# A nanobody against a NusB/RsmB/TIM44 domain-containing protein

A surface that mixes hydrocarbon, amide and charged groups poses a double problem: a binder must cover the nonpolar patches without burying polar groups that have no partner. Here that surface is formed by helices and loops of a NusB/RsmB/TIM44 domain-containing protein from Alphaproteobacteria, and the binder is a 123-residue nanobody. All structures, and all judgments of whether a mutation strengthens, weakens or preserves binding, come from computation rather than measurement.

Target sequence: MKKNFDKTLSRLAAIQSCFQSFFDQQSLKNLEIEFNTHRFNKILDQNKFKMKYDKALYKDLISYIENFKSNFDINEYFEKYIKLKRPFKRLDIITKVILIVGTSEILSNQKINKKIIINEYINISKSFLDKPEVSMINAILDKIYDNRSEKKIN

Starting nanobody: QVQLVESGGGLAQAGGSLRLSCAASGRTSGIIVNAWFRQPPGKEREFVAAGSVLSGSTYYADSVKGRFTISRDNAKNTVYLQMNSLKPEDTAVYYCAAMVMKFGRGVLGQDYWGQGTQVTVSS

The two are predicted to dock like this:
Amino acid sequence: MKKNFDKTLSRLAAIQSCFQSFFDQQSLKNLEIEFNTHRFNKILDQNKFKMKYDKALYKDLISYIENFKSNFDINEYFEKYIKLKRPFKRLDIITKVILIVGTSEILSNQKINKKIIINEYINISKSFLDKPEVSMINAILDKIYDNRSEKKIN
Amino acid sequence: QVQLVESGGGLAQAGGSLRLSCAASGRTSGIIVNAWFRQPPGKEREFVAAGSVLSGSTYYADSVKGRFTISRDNAKNTVYLQMNSLKPEDTAVYYCAAMVMKFGRGVLGQDYWGQGTQVTVSS
């Protein structure tokens, strides 16, 4: 059974919502409501092939992002704890958003398999970013996953 | 802008095979789904197959399941439809399509379509 696409679409939806929040001052919850109503409703050939995202996962991802932002200053998290050499603010916006959403899911979902979650965000990244950014996202999410058990950050 | 060009259509006998190709060119970043549709004579265009670029999942219409296979060569930006055990009812113009997503504040998805390639299956 090929259920991964609905979950991949939910991650893509969360990335879009987070991207939009950089430009709109709405809460992520309001963006979630807008997205559920108006986004991904149009698909190939007027509904003859309709993509469906997993609404429960999308809702969870929005909550994970909110939890990450409430527990950490995002720039400080990536610069001080992950020790990026460049300021997080100067990264490409799509790169930043993928890192925020991926980190949020890794930190909030302790049960998910490393290969599954990393591959999901890397495959999304390959469709939108060049190889250097994809490699950087891979390295950062790999580090975040491995460090999540140390508890010094919590 | 993505341009899609189909090839490989033609005449086949019932029970035979054909392989359609769809070459993508231009700005291909952001493609998240590749798909095949077909329009039989006198009928509306109908879904045949789709593949997720992001997850690798594939989907097929019931009428072609087990007979047709969608695949992708990432190096060539080319999508294939392998059609086996062809039937006269498979006669149609076959269109490849791509769904491109662009992150933004406005319209997020845009579909691109090829010009179509004729497939005719004789009994």

Numbering runs sequentially along each chain, without an antibody scheme. Each design mutates the template, the best nanobody so far, and is compared with it. Mutated residues always belong to the binder, and their contact partners to the target.

## Design 1: p.Gly109Pro and p.Asp111Val

This CDR3 variant probably binds the target less well. Pro109 meets the target's Phe40 and Ile43, where glycine has no steady partner, while Val111 leaves Leu44 for Asn47 and Phe49. A stiffened loop or the lost carboxylate may outweigh the new packing.

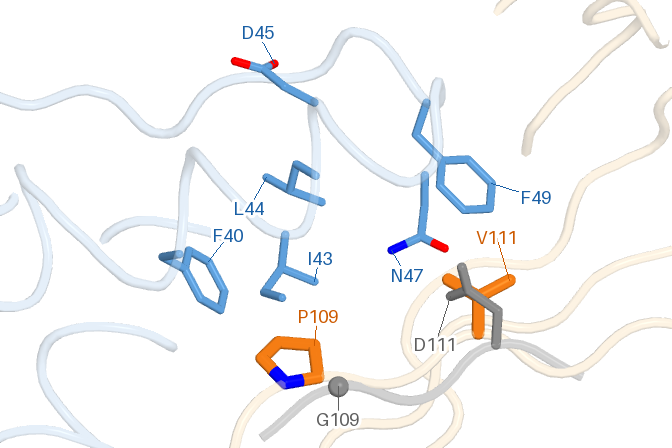
The mutations p.Gly109Pro and p.Asp111Val near target Phe40, Ile43, Leu44 and Phe49, with old side chains gray, new ones orange and target residues blue. In every panel, a dashed line is a polar contact in that particular model; the discussion ignores those that don't recur across predictions.

## Design 2: p.Ser55His and p.Ser57Leu

The likely result is a loss in affinity. Both CDR2 serines only graze the target. Their replacements rest on its Phe5, and His55 hydrogen-bonds to Thr8 and Glu120. However, the binder's Leu54 loses Thr8 and its backbone bond to Asn123, suggesting that added bulk displaces a neighbor.

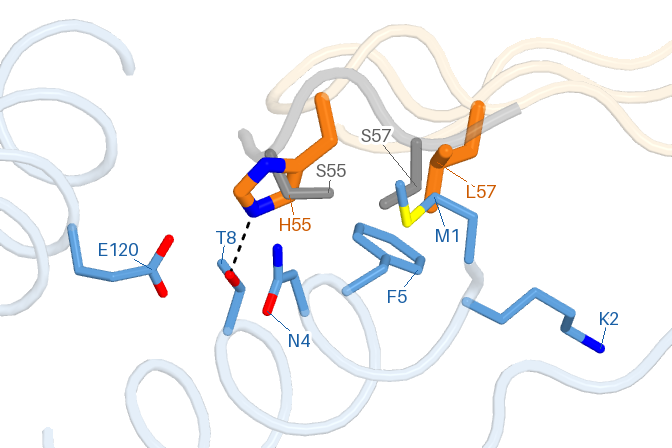
The mutations p.Ser55His and p.Ser57Leu near target Phe5, Thr8 and Glu120.

## Design 3: p.Ser29Arg and p.Leu54Ile

Engineered into the template, these mutations are predicted to tighten binding. In CDR1, Ser29 merely brushes target Ser127, whereas arginine lies against Phe128, hydrogen-bonds to its backbone and forms a salt bridge with Asp130. In CDR2, Ile54 keeps leucine's contacts, including Thr8 and Ile124, and adds packing against Leu12 and Asn123. Either change could supply the gain, and both enter the template.

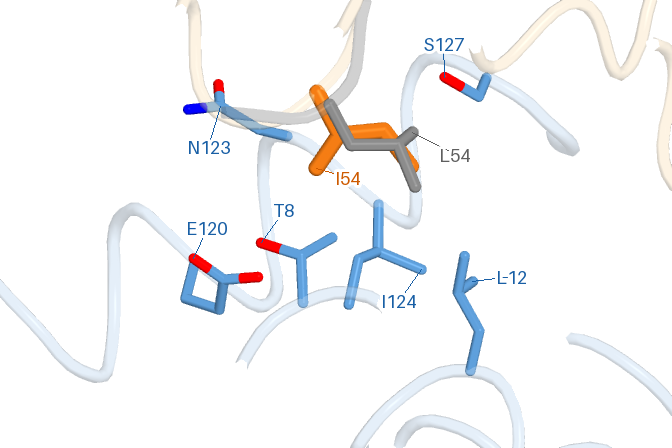
The mutation p.Leu54Ile near target Thr8, Leu12, Asn123 and Ile124.

## Design 4: p.Ser55Asn and p.Tyr59Phe

Relative to the template, this CDR2 pair makes a better predicted binder. Ser55 rests against target Asn4, while the asparagine amide hydrogen-bonds to Thr8. Phe59 keeps tyrosine's packing on Phe5 and Phe49 and adds Lys2, so the hydroxyl appears dispensable. Both mutations are carried forward, their shares unresolved.

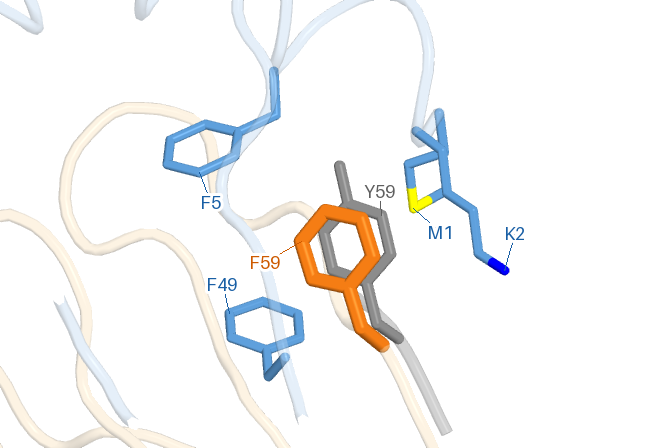
The mutation p.Tyr59Phe near target Lys2, Phe5 and Phe49.

## Design 5: p.Val107Ser and p.Asp111Val

These CDR3 mutations lower the computed affinity. Residue 107 moves its backbone hydrogen bond from target Arg39 to Gln16 and gains Ile43. Asp111 now packs against Ile43 and Leu44 and hydrogen-bonds to the Leu44 backbone, which a valine side chain cannot do. Valine again shifts to Asn47 and Phe49, and the binder's Phe47 and Ala50 lose Phe49, making it a plausible culprit.

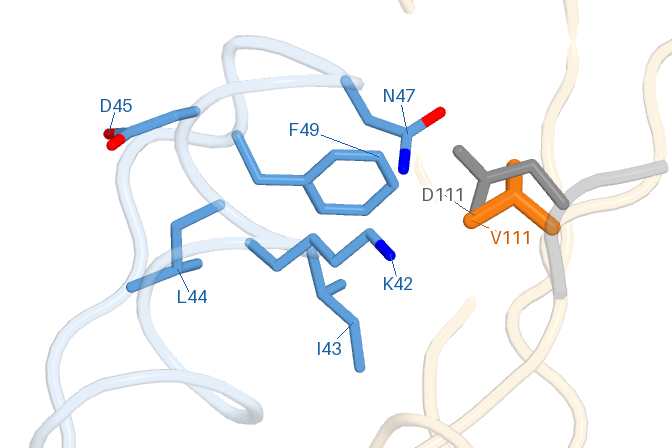
The mutation p.Asp111Val near target Ile43, Leu44, Asn47 and Phe49.

## Design 6: p.Gly30Val and p.Asn55Phe

This variant is predicted to bind far more weakly. In the template, Gly30 of CDR1 makes a backbone-to-backbone hydrogen bond with target Ser127, and Asn55 of CDR2 bonds to Thr8. The variant yields no reliable bound structure, so crowding at either position is only a conjecture.

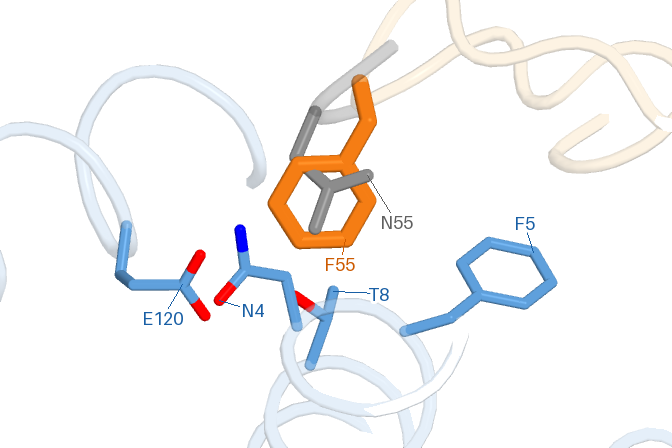
The mutation p.Asn55Phe near target Phe5, Thr8 and Glu120.

## Design 7: p.Ile54Tyr and p.Gly104Leu

There is probably no real difference in affinity. Tyr54 in CDR2 keeps isoleucine's partners and hydrogen-bonds to target Asn123 and Ser127. Leu104 in CDR3 trades glycine's backbone bond to Gln16 for packing on Phe19 and Phe23. The binder's Met99 and Met101 lose Phe40, perhaps offsetting the gains. The template stands.

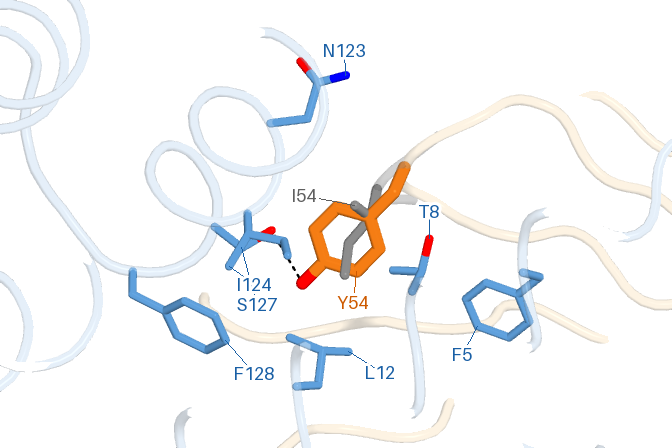
The mutation p.Ile54Tyr near target Thr8, Leu12, Asn123, Ile124 and Ser127.

## Design 8: p.Ser57Leu and p.Asp111His

Introduced into the template, this pair loosens modelled binding. Leu57 in CDR2 exchanges serine's hydrogen bond to the target Met1 backbone for packing on Asn4 and Phe5. His111 in CDR3 keeps aspartate's contacts, but the binder's framework Glu44 loses its salt bridge to Lys48. Suspicion falls on Leu57, shared with Design 2, although the lost negative charge could also matter.

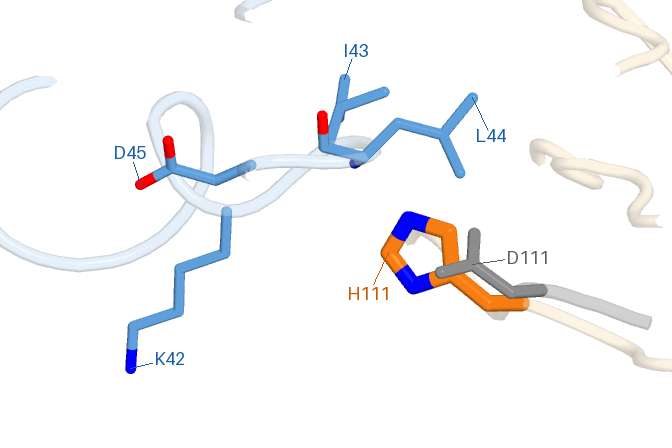
The mutation p.Asp111His near target Ile43, Leu44 and Asp45.

## Design 9: p.Val33Ile and p.Gly104Gln

Relative to the template, this is an equivalent binder by prediction, and it is not adopted. Ile33 in CDR1 keeps target Phe5 and Met51 but loses Leu44. Gln104 in CDR3 retains the bond to Gln16, which uses the backbone and needs no particular side chain.

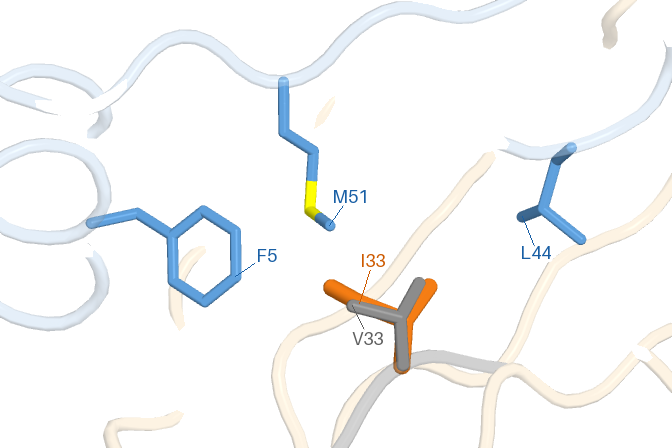
The mutation p.Val33Ile near target Phe5, Leu44 and Met51.

## Design 10: p.Gly106Glu and p.Val107Gln

These CDR3 mutations leave computed affinity about unchanged, and the template stays. Glu106, like glycine, only skims target Gln16 and Arg39. Gln107 keeps the backbone bond to Arg39 and adds packing and side-chain hydrogen bonding, which may do little more than replace bonds to water.

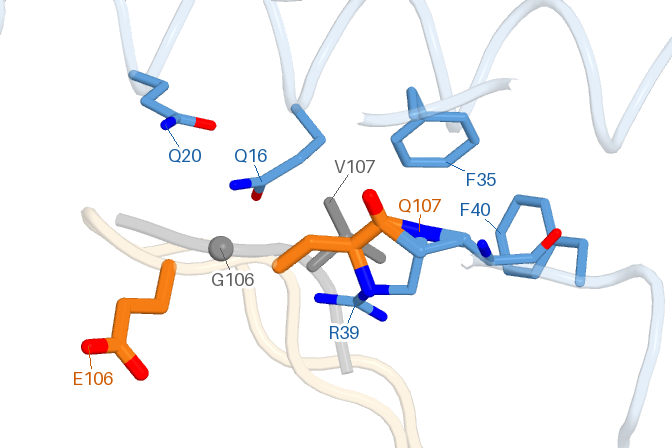
The mutations p.Gly106Glu and p.Val107Gln near target Gln16, Gln20 and Arg39.

## Design 11: p.Phe103His and p.Gly104Pro

This CDR3 variant probably binds much worse. Phe103 nestles among the target's Ile15, Gln16, Phe19, Ile94 and Phe128, whereas the more polar histidine keeps only Phe19. Pro104 rests on Gln16 and Phe19 but loses the backbone bond. Design 7 tolerates losing that bond, which points to the vacated pocket or to proline's rigidity.

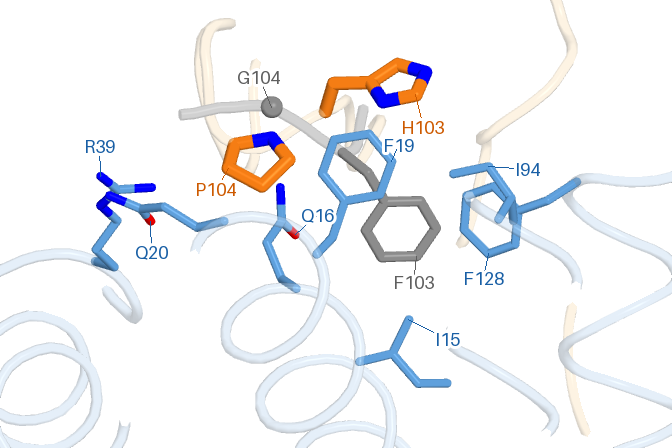
The mutations p.Phe103His and p.Gly104Pro near target Ile15, Gln16, Phe19, Ile94 and Phe128.

## Design 12: p.Arg29Ser and p.Met101Phe

Affinity is likely to stay much the same, and the template is retained. Ser29 in CDR1 gives up target Phe128, Leu129 and Asp130. Phe101 in CDR3 keeps methionine's Leu12, Phe40 and Phe128 and adds Gln16. Either the ring compensates, or Arg29 contributes less than its contacts suggest.

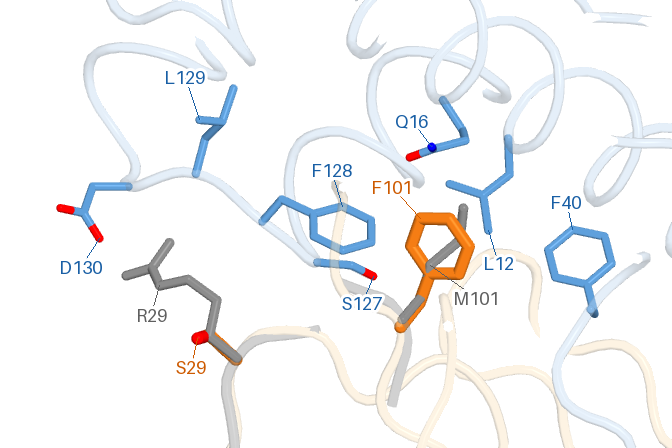
The mutations p.Arg29Ser and p.Met101Phe near target Leu12, Phe40, Phe128 and Asp130.

## Design 13: p.Val53Leu and p.Ile54Lys

Built into the template, this CDR2 pair is predicted to weaken binding sharply. Leu53 loses valine's faint contact with target Ser127. Lys54 hydrogen-bonds to Ser127 and keeps Thr8 but abandons Leu12, Asn123 and Ile124, while the binder's Asn55 loses its bond to Thr8. A charge plausibly fits poorly where leucine, isoleucine and tyrosine all pack.

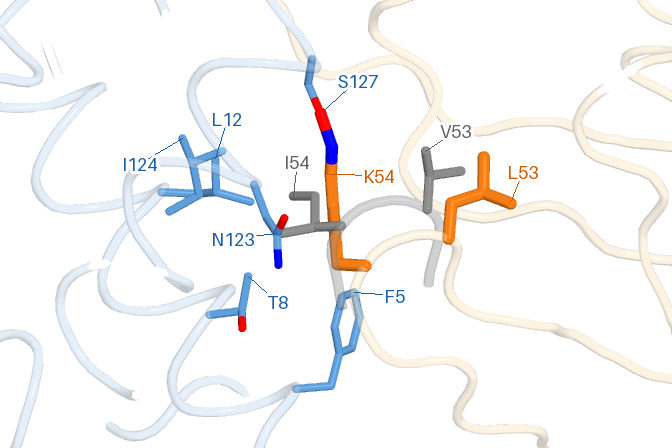
The mutations p.Val53Leu and p.Ile54Lys near target Thr8, Leu12, Ile124 and Ser127.

## Design 14: p.Ser52Arg and p.Ala97Asn

Relative to the template, this is a far poorer predicted binder. Arg52 in CDR2 touches target Phe5 as serine does, and Asn97 in CDR3 loses alanine's slight contact with Leu44. The whole nanobody shifts, losing the bonds from its Asn55 to Thr8 and its Glu44 to Lys48. One or both larger side chains may lack room.

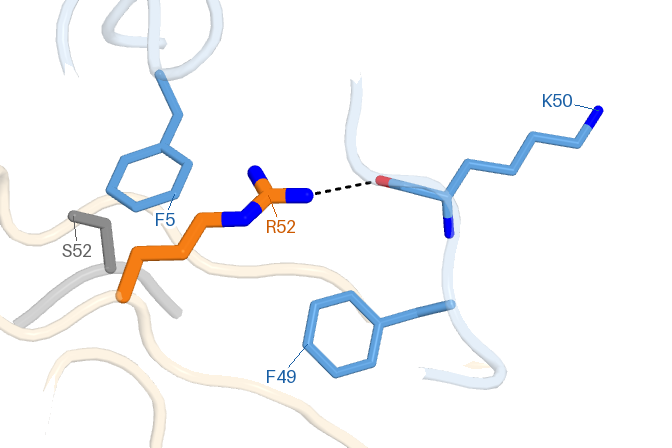
The mutation p.Ser52Arg near target Phe5, Phe49 and Lys50.

## Design 15: p.Arg29Asp and p.Gly106Ser

These mutations reduce the expected affinity. Asp29 in CDR1 loses arginine's contacts and brings a like charge toward target Asp130. Ser106 in CDR3 stays peripheral, like glycine, but the binder's Arg105 loses its salt bridge to Asp24. Repulsion or the lost bridge could explain the contrast with Design 12.

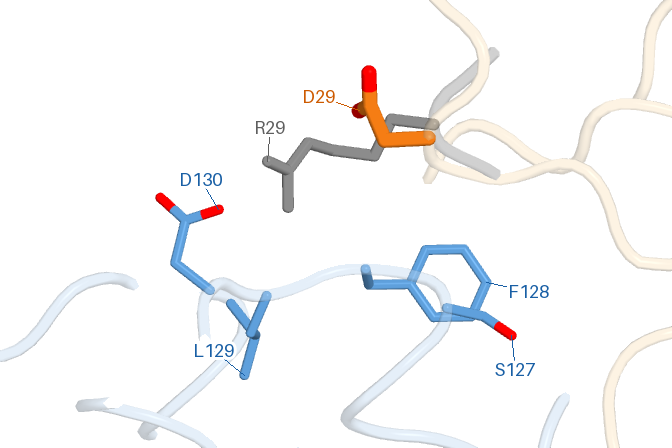
The mutation p.Arg29Asp near target Ser127, Phe128 and Asp130.

## Design 16: p.Arg29Leu and p.Leu108Gln

This variant probably binds about equally well and is not kept. Leu29 in CDR1 still covers target Phe128, without arginine's polar bonds. Gln108 in CDR3 loses only leucine's glancing contact with Arg39. The salt bridge to Asp130 again appears optional.

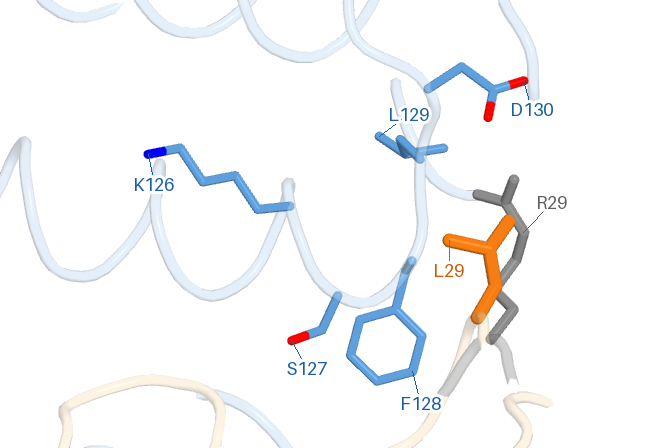
The mutation p.Arg29Leu near target Phe128, Leu129 and Asp130.

## Design 17: p.Ile54Leu and p.Asn55Arg

A loss in affinity is likely for this CDR2 pair. Leu54 keeps target Thr8, Leu12 and Ile124 and exchanges packing on Asn123 for a backbone bond. Arg55 gives up the hydrogen bond to Thr8 for packing and a salt bridge with Glu120. Histidine, phenylalanine and arginine at position 55 all accompany losses, suggesting a size limit, though none is tested alone.

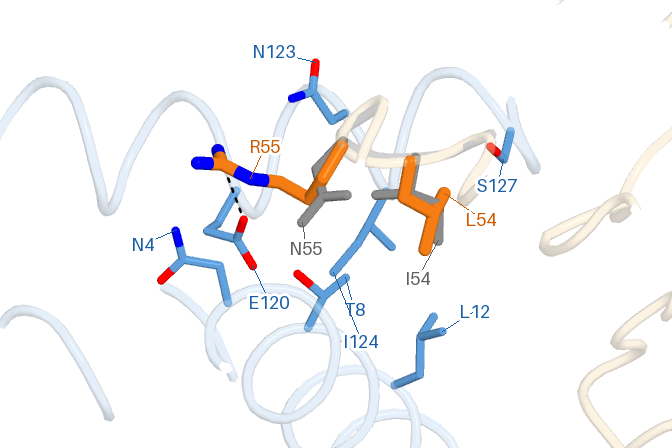
The mutations p.Ile54Leu and p.Asn55Arg near target Thr8, Leu12, Glu120 and Asn123.

## What the target asks of a binder

The best nanobody is Design 4, carrying p.Ser29Arg, p.Leu54Ile, p.Ser55Asn and p.Tyr59Phe. It is predicted to bind far better than the starting sequence, with moderate confidence in the modelled interface.

Final nanobody: QVQLVESGGGLAQAGGSLRLSCAASGRTRGIIVNAWFRQPPGKEREFVAAGSVINGSTFYADSVKGRFTISRDNAKNTVYLQMNSLKPEDTAVYYCAAMVMKFGRGVLGQDYWGQGTQVTVSS

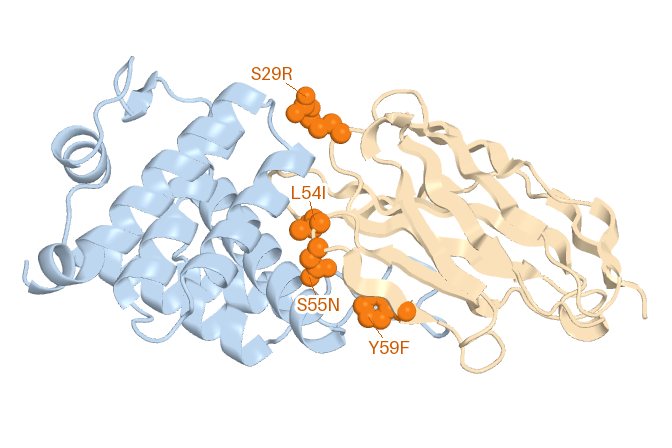
The final complex, with the target pale blue, the binder pale orange and side chains that differ from the start as orange spheres.

The predictions favor nonpolar contact at the core: binder Phe103 among target Ile15, Phe19, Ile94 and Phe128, methionine or phenylalanine at 101 beside Phe40, isoleucine or tyrosine at 54 against Leu12 and Ile124, and Phe59 on Phe5 and Phe49. Around these, they favor the binder's compact Gly30, Ser52, Asn55 and Ser57, with Asp111 at the target's Leu44 backbone. Binder positions 29, 104, 106, 107 and 108 appear more permissive.

Because mutations come in pairs, the cautions are inferences. The predictions disfavor bulk at binder positions 30, 52, 55 and 57, lysine at 54, aspartate at 29, histidine at 103 with proline at 104, and valine or histidine at 111. Extra hydrogen bonds and salt bridges at the rim do not reliably raise predicted affinity.